Target, the plasmid stabilization protein ParE from Pseudomonadaceae: MLTIALTDKAQSDLEGIHEYYATICGSVVANRIVIDVLGELESLRTFSGLGRRSEFPGVRELVLGRYPYAAPYRVKGDQVQVLRVLHHSMDR

Starting binder, a nanobody of 113 residues: EVQLVESGGGVVQPGGSLRLSCVASRIIVGDRFMAWYRQTPGNQRDWLATILDDGSTDYADSVKGRFTVSRDNAKNTVYLQMNSLRPEDTALYYCRDITDDYWGQGTLVTVSS

The site on ParE comprised the helical residues Ile24, Ser27, Val28, Val29, Arg32 and Ile33 and the loop residues Cys25, Gly26, Arg66 and Tyr67. The nanobody met it with all three CDRs and with framework residues Tyr37 and Trp47. Numbering is sequential along each chain and follows no antibody scheme.

All structures and outcomes here were computed, and none was tested experimentally. Each mutant was made from the best design so far, the incumbent, and compared with it.

## Mutant 1: D58W

Predicted binding strength for D58W was far lower than for the starting binder, which remained the incumbent. In CDR2, Asp58 had hydrogen-bonded to the target backbone at Ser27 and Val28 and rested against Val28. The mutant could not be placed reliably on the target. A carboxylate suits exposed backbone amides, and a bulky indole probably could not take over that role.

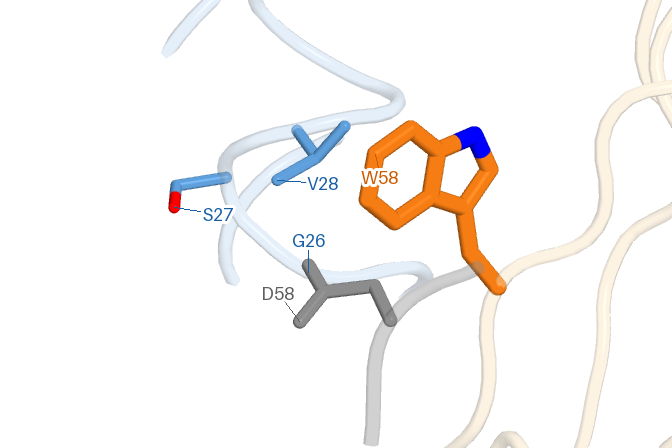
D58W beside target Gly26, Ser27 and Val28, with the old side chain gray, the new one orange and target residues blue. Here and below, any dashes link polar atoms that lie close in one sampled model; only those that persist from model to model count as bonds in the text.

## Mutant 2: S56R

The binder carrying S56R outperformed the incumbent in modelled binding and took its place. Ser56, in CDR2, had only grazed the target's Val28, whereas arginine packed against it. The new positive charge lay near the target's Arg32, but the contact made by the long side chain apparently outweighed any repulsion.

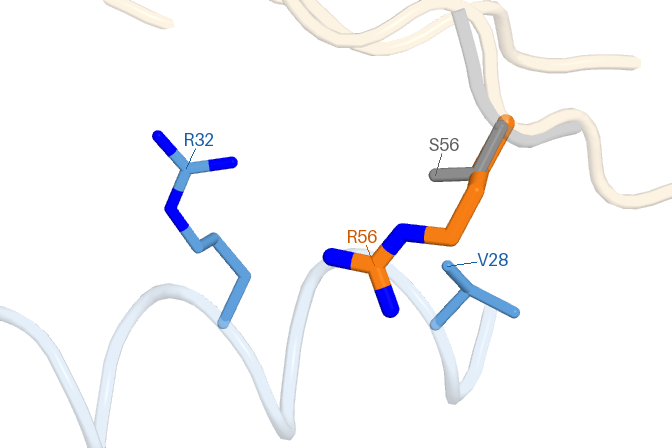
S56R with target Val28 and Arg32.

## Mutant 3: D58V/R96V

For D58V/R96V, predicted binding deteriorated sharply. Arg96, in CDR3, had only brushed the target's Ile24, while Asp58 had gripped the backbone of Ser27 and Val28. No dependable model of the complex emerged. Valine cannot form side-chain hydrogen bonds, making position 58 the likelier culprit, although the two replacements were not separated.

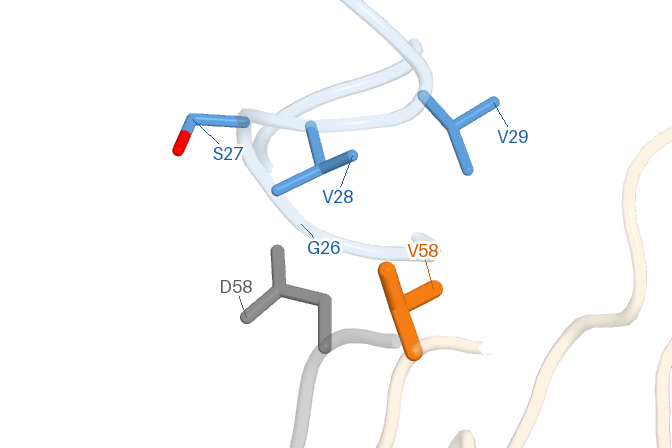
D58V with target Gly26, Ser27, Val28 and Val29.

## Mutant 4: L52Y/D100N

With L52Y/D100N, the binder was expected to hold the target much less strongly. Leu52, in CDR2, had nestled against the target's Val28, Val29 and Arg32, while Asp100, in CDR3, had made no lasting contact. The mutant's binding position was uncertain. Tyrosine may have been too large for the leucine's space, though an indirect effect of D100N remained possible.

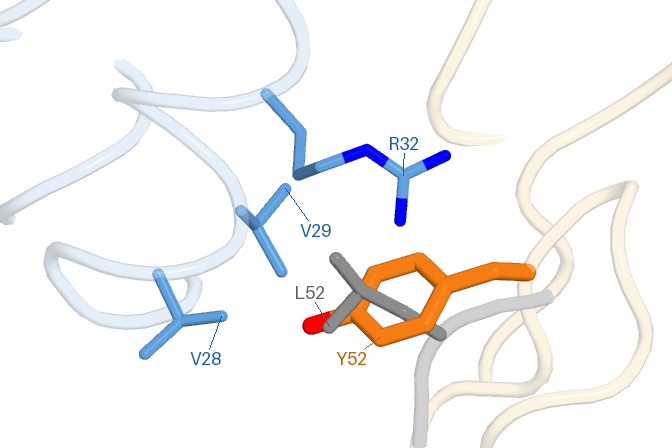
L52Y with target Val28, Val29 and Arg32.

## Mutant 5: R32L/I98F

The computed outcome of R32L/I98F was a large loss of binding. The binder's own Arg32, in CDR1, had lacked a stable contact with the target, and Ile98, in CDR3, had leaned on the target's Cys25. With no trustworthy complex to inspect, the cause stayed open: the phenyl ring might have crowded the interface, or the arginine might have supported its own loop.

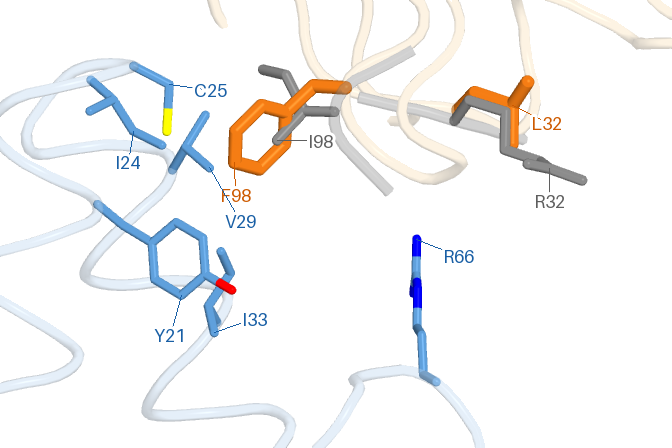
I98F and R32L with target Tyr21, Ile24, Cys25, Val29, Ile33 and Arg66.

## Mutant 6: D54H

Predicted binding strength for D54H was lower than for the incumbent. Asp54, in CDR2, had formed a salt bridge with the target's Arg32, and histidine offered only a hydrogen bond. The binder's Arg56 was no longer close to that arginine, but any relief from repulsion seemed too small to repay the lost charge pairing.

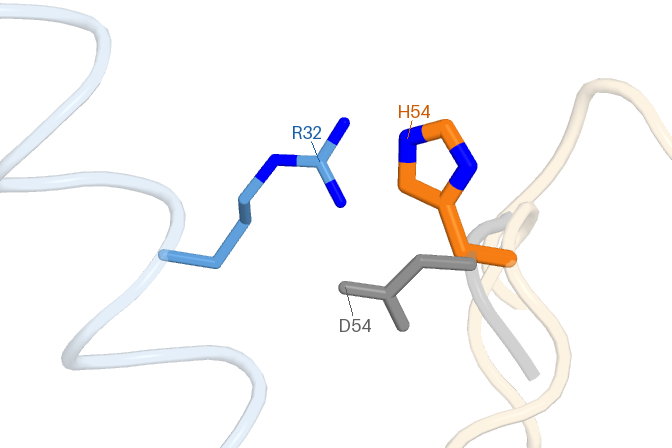
D54H with target Arg32.

## Mutant 7: T50A/T99I

The binder carrying T50A/T99I far outperformed the incumbent in modelled binding, and both replacements were carried forward alongside S56R. In CDR2, Thr50 had hydrogen-bonded to the backbone of the target's Cys25 and packed against Val29, while alanine scarcely reached either. In CDR3, Thr99 had merely skimmed the target's Arg66, but isoleucine settled against Tyr21, Ile33 and Tyr67.

Covering this hydrophobic patch with a nonpolar side chain was a plausible source of the gain. Neither replacement was tried alone, however, so the alanine could have helped, been neutral or carried a cost.

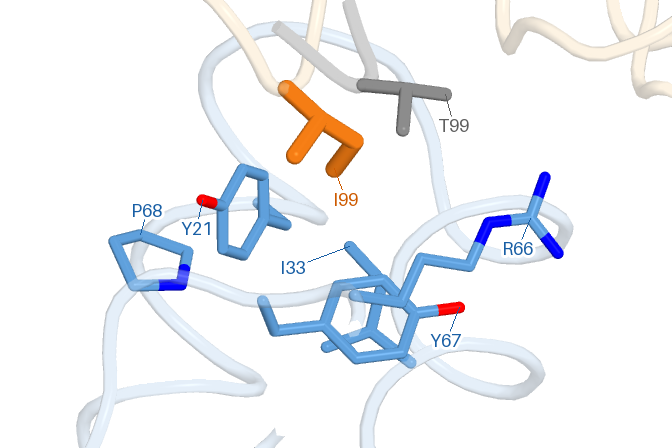
T99I with target Tyr21, Ile33, Arg66, Tyr67 and Pro68.

## Mutant 8: F33Y/D54N

For F33Y/D54N, predicted binding deteriorated. Phe33, in CDR1, had lain among the target's Val29, Arg32, Ile33, Arg66 and Tyr67. Tyrosine added hydrogen bonds to the target's Asp36 and Tyr67 but lost the packing against Ile33. Neutral Asn54 gave up the salt bridge and hardly touched Arg32. The new hydrogen bonds apparently did not cover these combined losses.

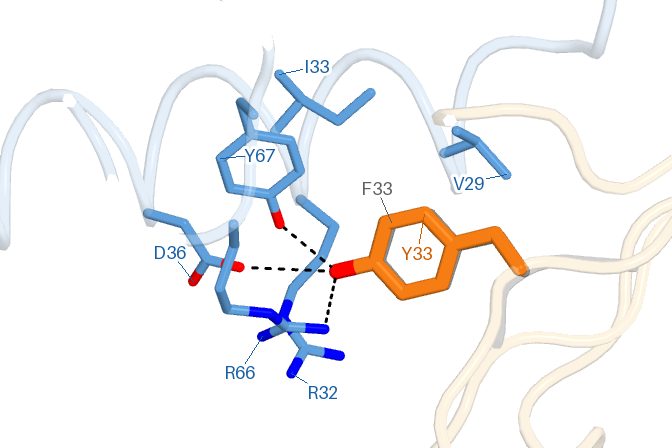
F33Y with target Val29, Arg32, Ile33, Asp36, Arg66 and Tyr67.

## Mutant 9: D53N/I98L

With D53N/I98L, the binder was expected to bind much less strongly. Asp53, in CDR2, had formed salt bridges with the target's Arg32 and Arg66, whereas asparagine kept just a hydrogen bond to Arg32. Ile98 had touched the target's Tyr21 and Cys25 in the incumbent, and leucine traded Tyr21 for Val29. Removing a negative charge from between arginines was probably costly, though the altered packing could also have contributed.

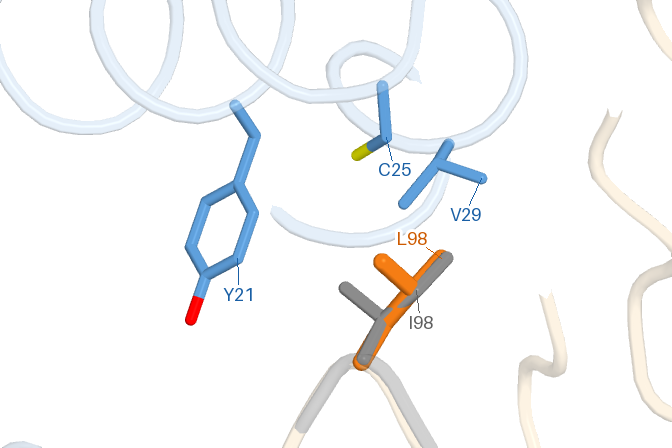
I98L with target Tyr21, Cys25 and Val29.

## Mutant 10: L52V

The computed outcome of L52V was a loss of binding. The shorter valine still met the target's Val28 and Val29 but no longer reached Arg32. Elsewhere, the binder's Ile98 gained contact with Val29, while Arg56 lost Val28 and Ile99 lost Tyr21. Leucine's extra length seemed to help seat the surrounding interface.

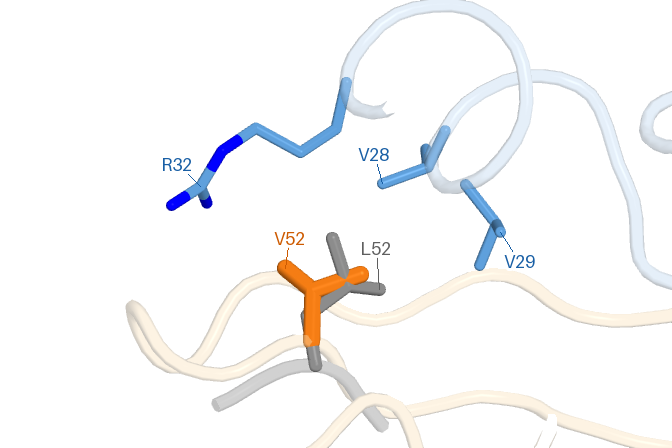
L52V with target Val28, Val29 and Arg32.

## Mutant 11: D31Y

Predicted binding strength for D31Y was about level with that of the incumbent, which was retained. Asp31, in CDR1, had hydrogen-bonded to the target's Arg66 through its own backbone, and tyrosine did the same. A main-chain contact need not depend on the side chain, which probably explained why so different a residue was tolerated.

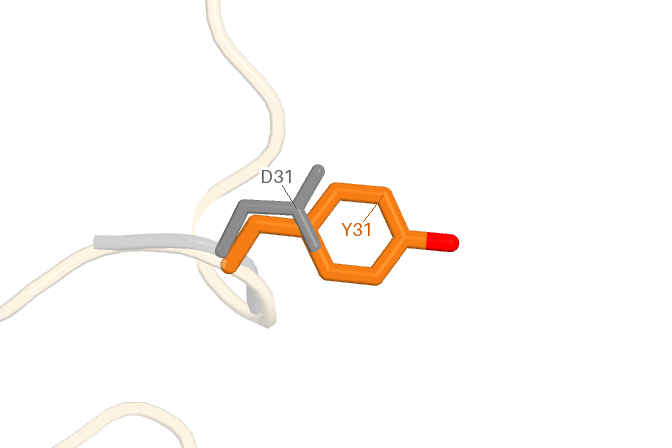
D31Y, with no target residue near enough to be drawn.

## Mutant 12: F33W/D53E

The binder carrying F33W/D53E fell far short of the incumbent in modelled binding. Tryptophan kept the phenylalanine's contacts with the target's Val29, Arg32 and Ile33 but lost Arg66 and Tyr67. Glu53 paired with Arg32 but not Arg66. In CDR3, Ile98 and Ile99 both left the target's Tyr21, and Ile99 also left Ile33. Each replacement preserved the chemistry while adding size, suggesting a problem of fit.

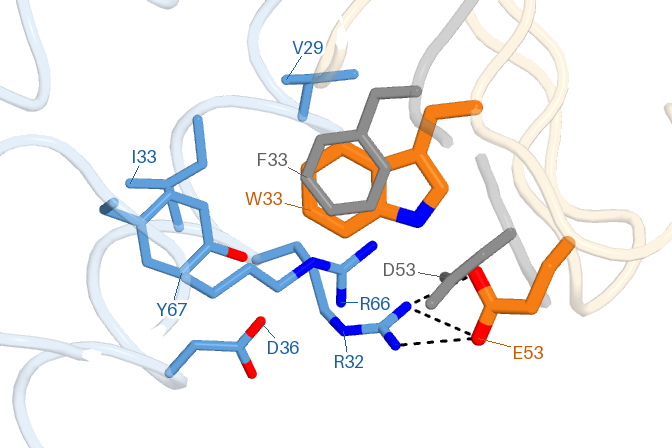
F33W and D53E with target Val29, Arg32, Ile33, Asp36, Arg66 and Tyr67.

## Mutant 13: D54S/R96I

For D54S/R96I, predicted binding deteriorated. Serine lost the salt bridge to the target's Arg32 and made only glancing contact with it. Isoleucine gave up the light touch of Arg96 on the target's Tyr20 and Ile24. The result agreed with the histidine and asparagine mutants in pointing to a need for negative charge at position 54, although R96I may have shared the blame.

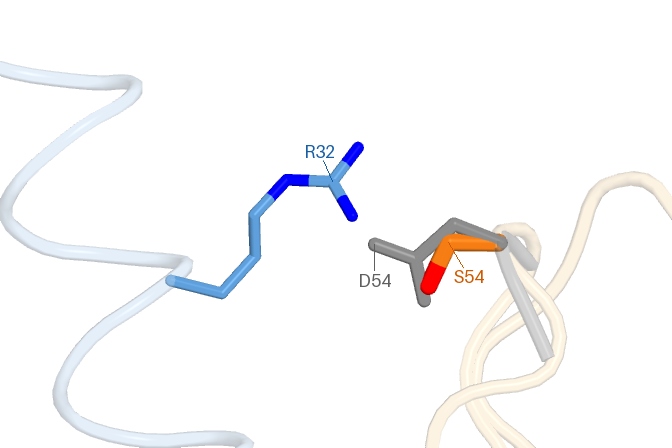
D54S with target Arg32.

## Mutant 14: F33H/L52D

With F33H/L52D, the binder was expected to bind less strongly. Histidine still packed against the target's Val29 and Ile33 and hydrogen-bonded to Tyr67, but lost the packing against Arg32 and Arg66. Asp52 made little contact with Val28, Val29 or Arg32, and the binder's Asp53 now lay near the like-charged Asp36 of the target. Polar side chains seemed a poor exchange for nonpolar ones on this surface.

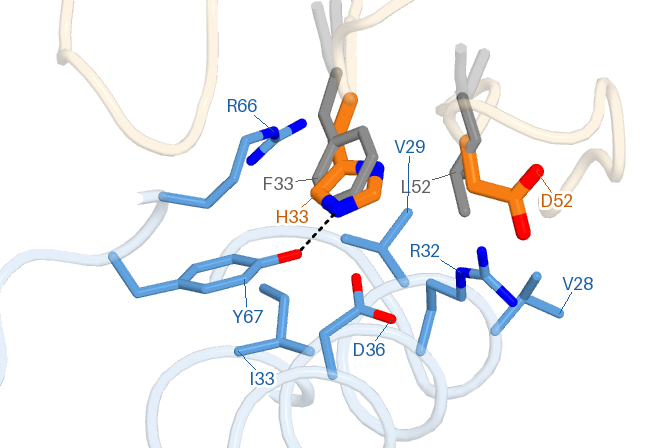
F33H and L52D with target Val28, Val29, Arg32, Ile33, Asp36, Arg66 and Tyr67.

## Mutant 15: R56Y

The computed outcome of R56Y was a loss of binding. Tyrosine removed the positive charge near the target's Arg32 but, like the original serine, only grazed Val28. The binder's Ile98 picked up contact with Val29, which did not rescue the mutant. The flexible arginine chain appeared to lie against Val28 better than a rigid ring could.

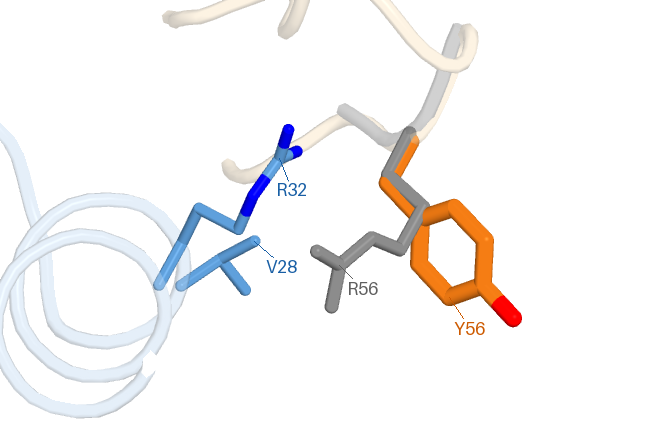
R56Y with target Val28 and Arg32.

## Mutant 16: D58Y/I99L

Predicted binding strength for D58Y/I99L was far lower than for the incumbent. The replacements removed the carboxylate that bound the target backbone at Ser27 and Val28, and reshaped the side chain covering Tyr21, Ile33 and Tyr67. The mutant had no well-defined position on the target. The same had happened in both earlier mutants lacking Asp58, so little could be concluded about leucine at position 99.

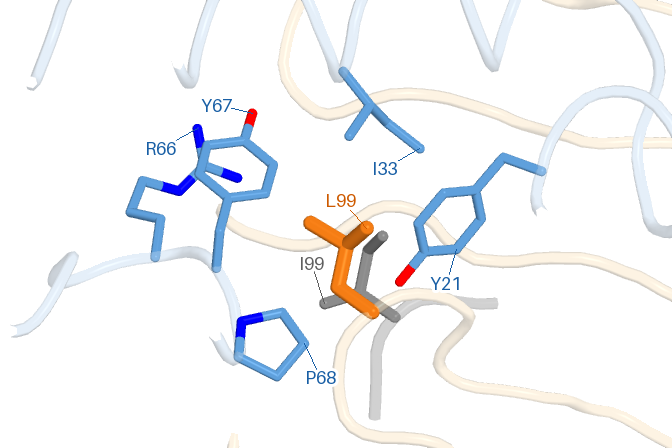
I99L with target Tyr21, Ile33, Arg66, Tyr67 and Pro68.

## Mutant 17: F33L/R96W

The binder carrying F33L/R96W badly underperformed the incumbent in modelled binding. Of the target residues that Phe33 had covered, leucine retained only Ile33. Trp96 packed against the target's Ile24 and Cys25, and Ile98 gained Val29, but Ile99 lost Tyr21. New contacts at the edge of the site apparently could not make up for losing the ring at its center.

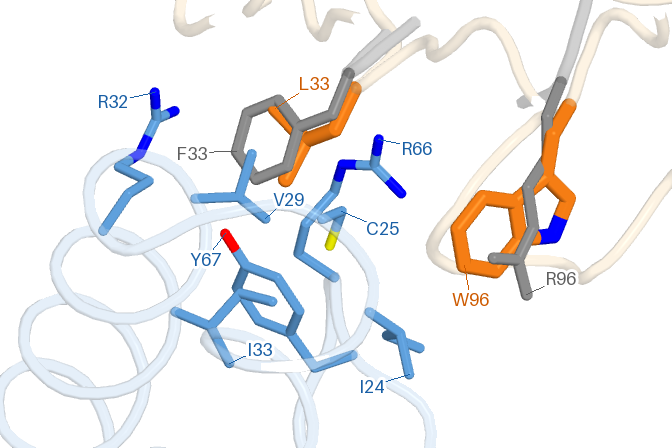
F33L and R96W with target Ile24, Cys25, Val29, Arg32, Ile33, Arg66 and Tyr67.

## Mutant 18: L52F/I98F

For L52F/I98F, predicted binding deteriorated sharply. Leu52 had fitted against the target's Val28, Val29 and Arg32, and Ile98 against Tyr21 and Cys25. With rings at both positions, no credible complex was obtained. This echoed the earlier mutants containing L52Y or I98F and suggested crowding, though none of these aromatic replacements was tested alone.

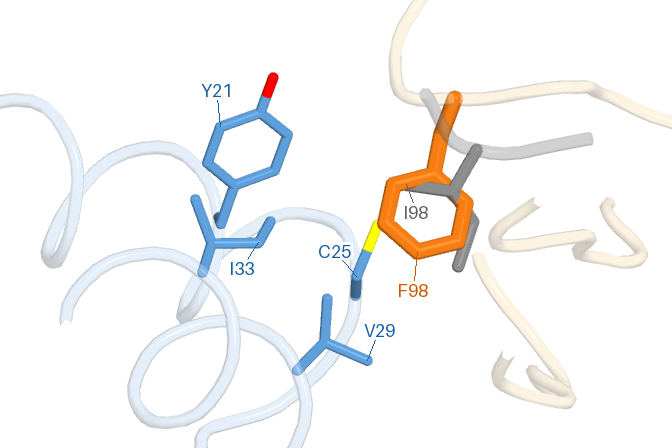
I98F with target Tyr21, Cys25, Val29 and Ile33.

## Mutant 19: F33W

With F33W alone, the binder was expected to bind much less strongly. Tryptophan packed against the target's Val29, Arg32, Ile33 and Tyr67 but lost Arg66. The binder's Ile98 gained Val29, while Ile99 came away from Tyr21 and Ile33, as it had in F33W/D53E. The larger ring probably displaced CDR3 from its hydrophobic patch, and it was enough to cause a large loss without D53E.

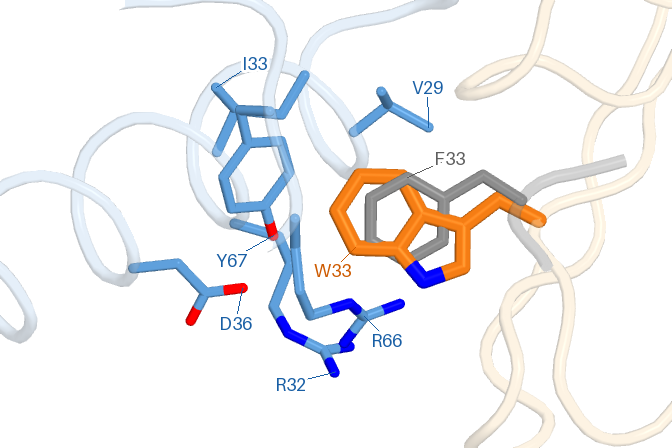
F33W with target Val29, Arg32, Ile33, Asp36, Arg66 and Tyr67.

## What the predictions favor

The best design overall was T50A/S56R/T99I. It was predicted to bind far better than the starting nanobody, with a confidently modelled interface.

Final binder: EVQLVESGGGVVQPGGSLRLSCVASRIIVGDRFMAWYRQTPGNQRDWLAAILDDGRTDYADSVKGRFTVSRDNAKNTVYLQMNSLRPEDTALYYCRDIIDDYWGQGTLVTVSS

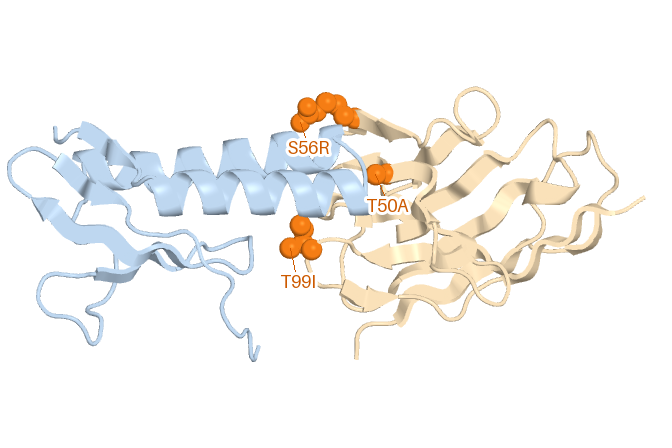
The final complex, with the target pale blue, the binder pale orange and the side chains that differ from the start as orange spheres.

The predictions favored a closely fitted nonpolar center. Phenylalanine suited binder position 33, among the target's Val29, Arg32, Ile33, Arg66 and Tyr67, and leucine suited position 52, against Val28, Val29 and Arg32. Isoleucines at 98 and 99 together covered the target's Tyr21, Cys25, Ile33 and Tyr67, although the gain with Ile99 was seen only together with Ala50.

Around that center, the models favored aspartates at binder positions 53 and 54 to pair with the target's Arg32, with Asp53 also reaching Arg66, and an aspartate at 58 to bind the backbone of Ser27 and Val28. Arginine at 56 earned its place against Val28 despite the nearby like charge. Framework Tyr37 and Trp47, never varied, held the target's stretch from Ile24 to Gly26, while position 31 bound through its backbone and tolerated a very different side chain.

The changes to avoid, on these predictions, were removing the charge at 53, 54 or 58, enlarging the ring at 33 and shortening the side chain at 52. Smaller or more polar residues at 33 and aromatic rings at 52 or 98 also looked unfavorable, though that evidence came only from double mutants.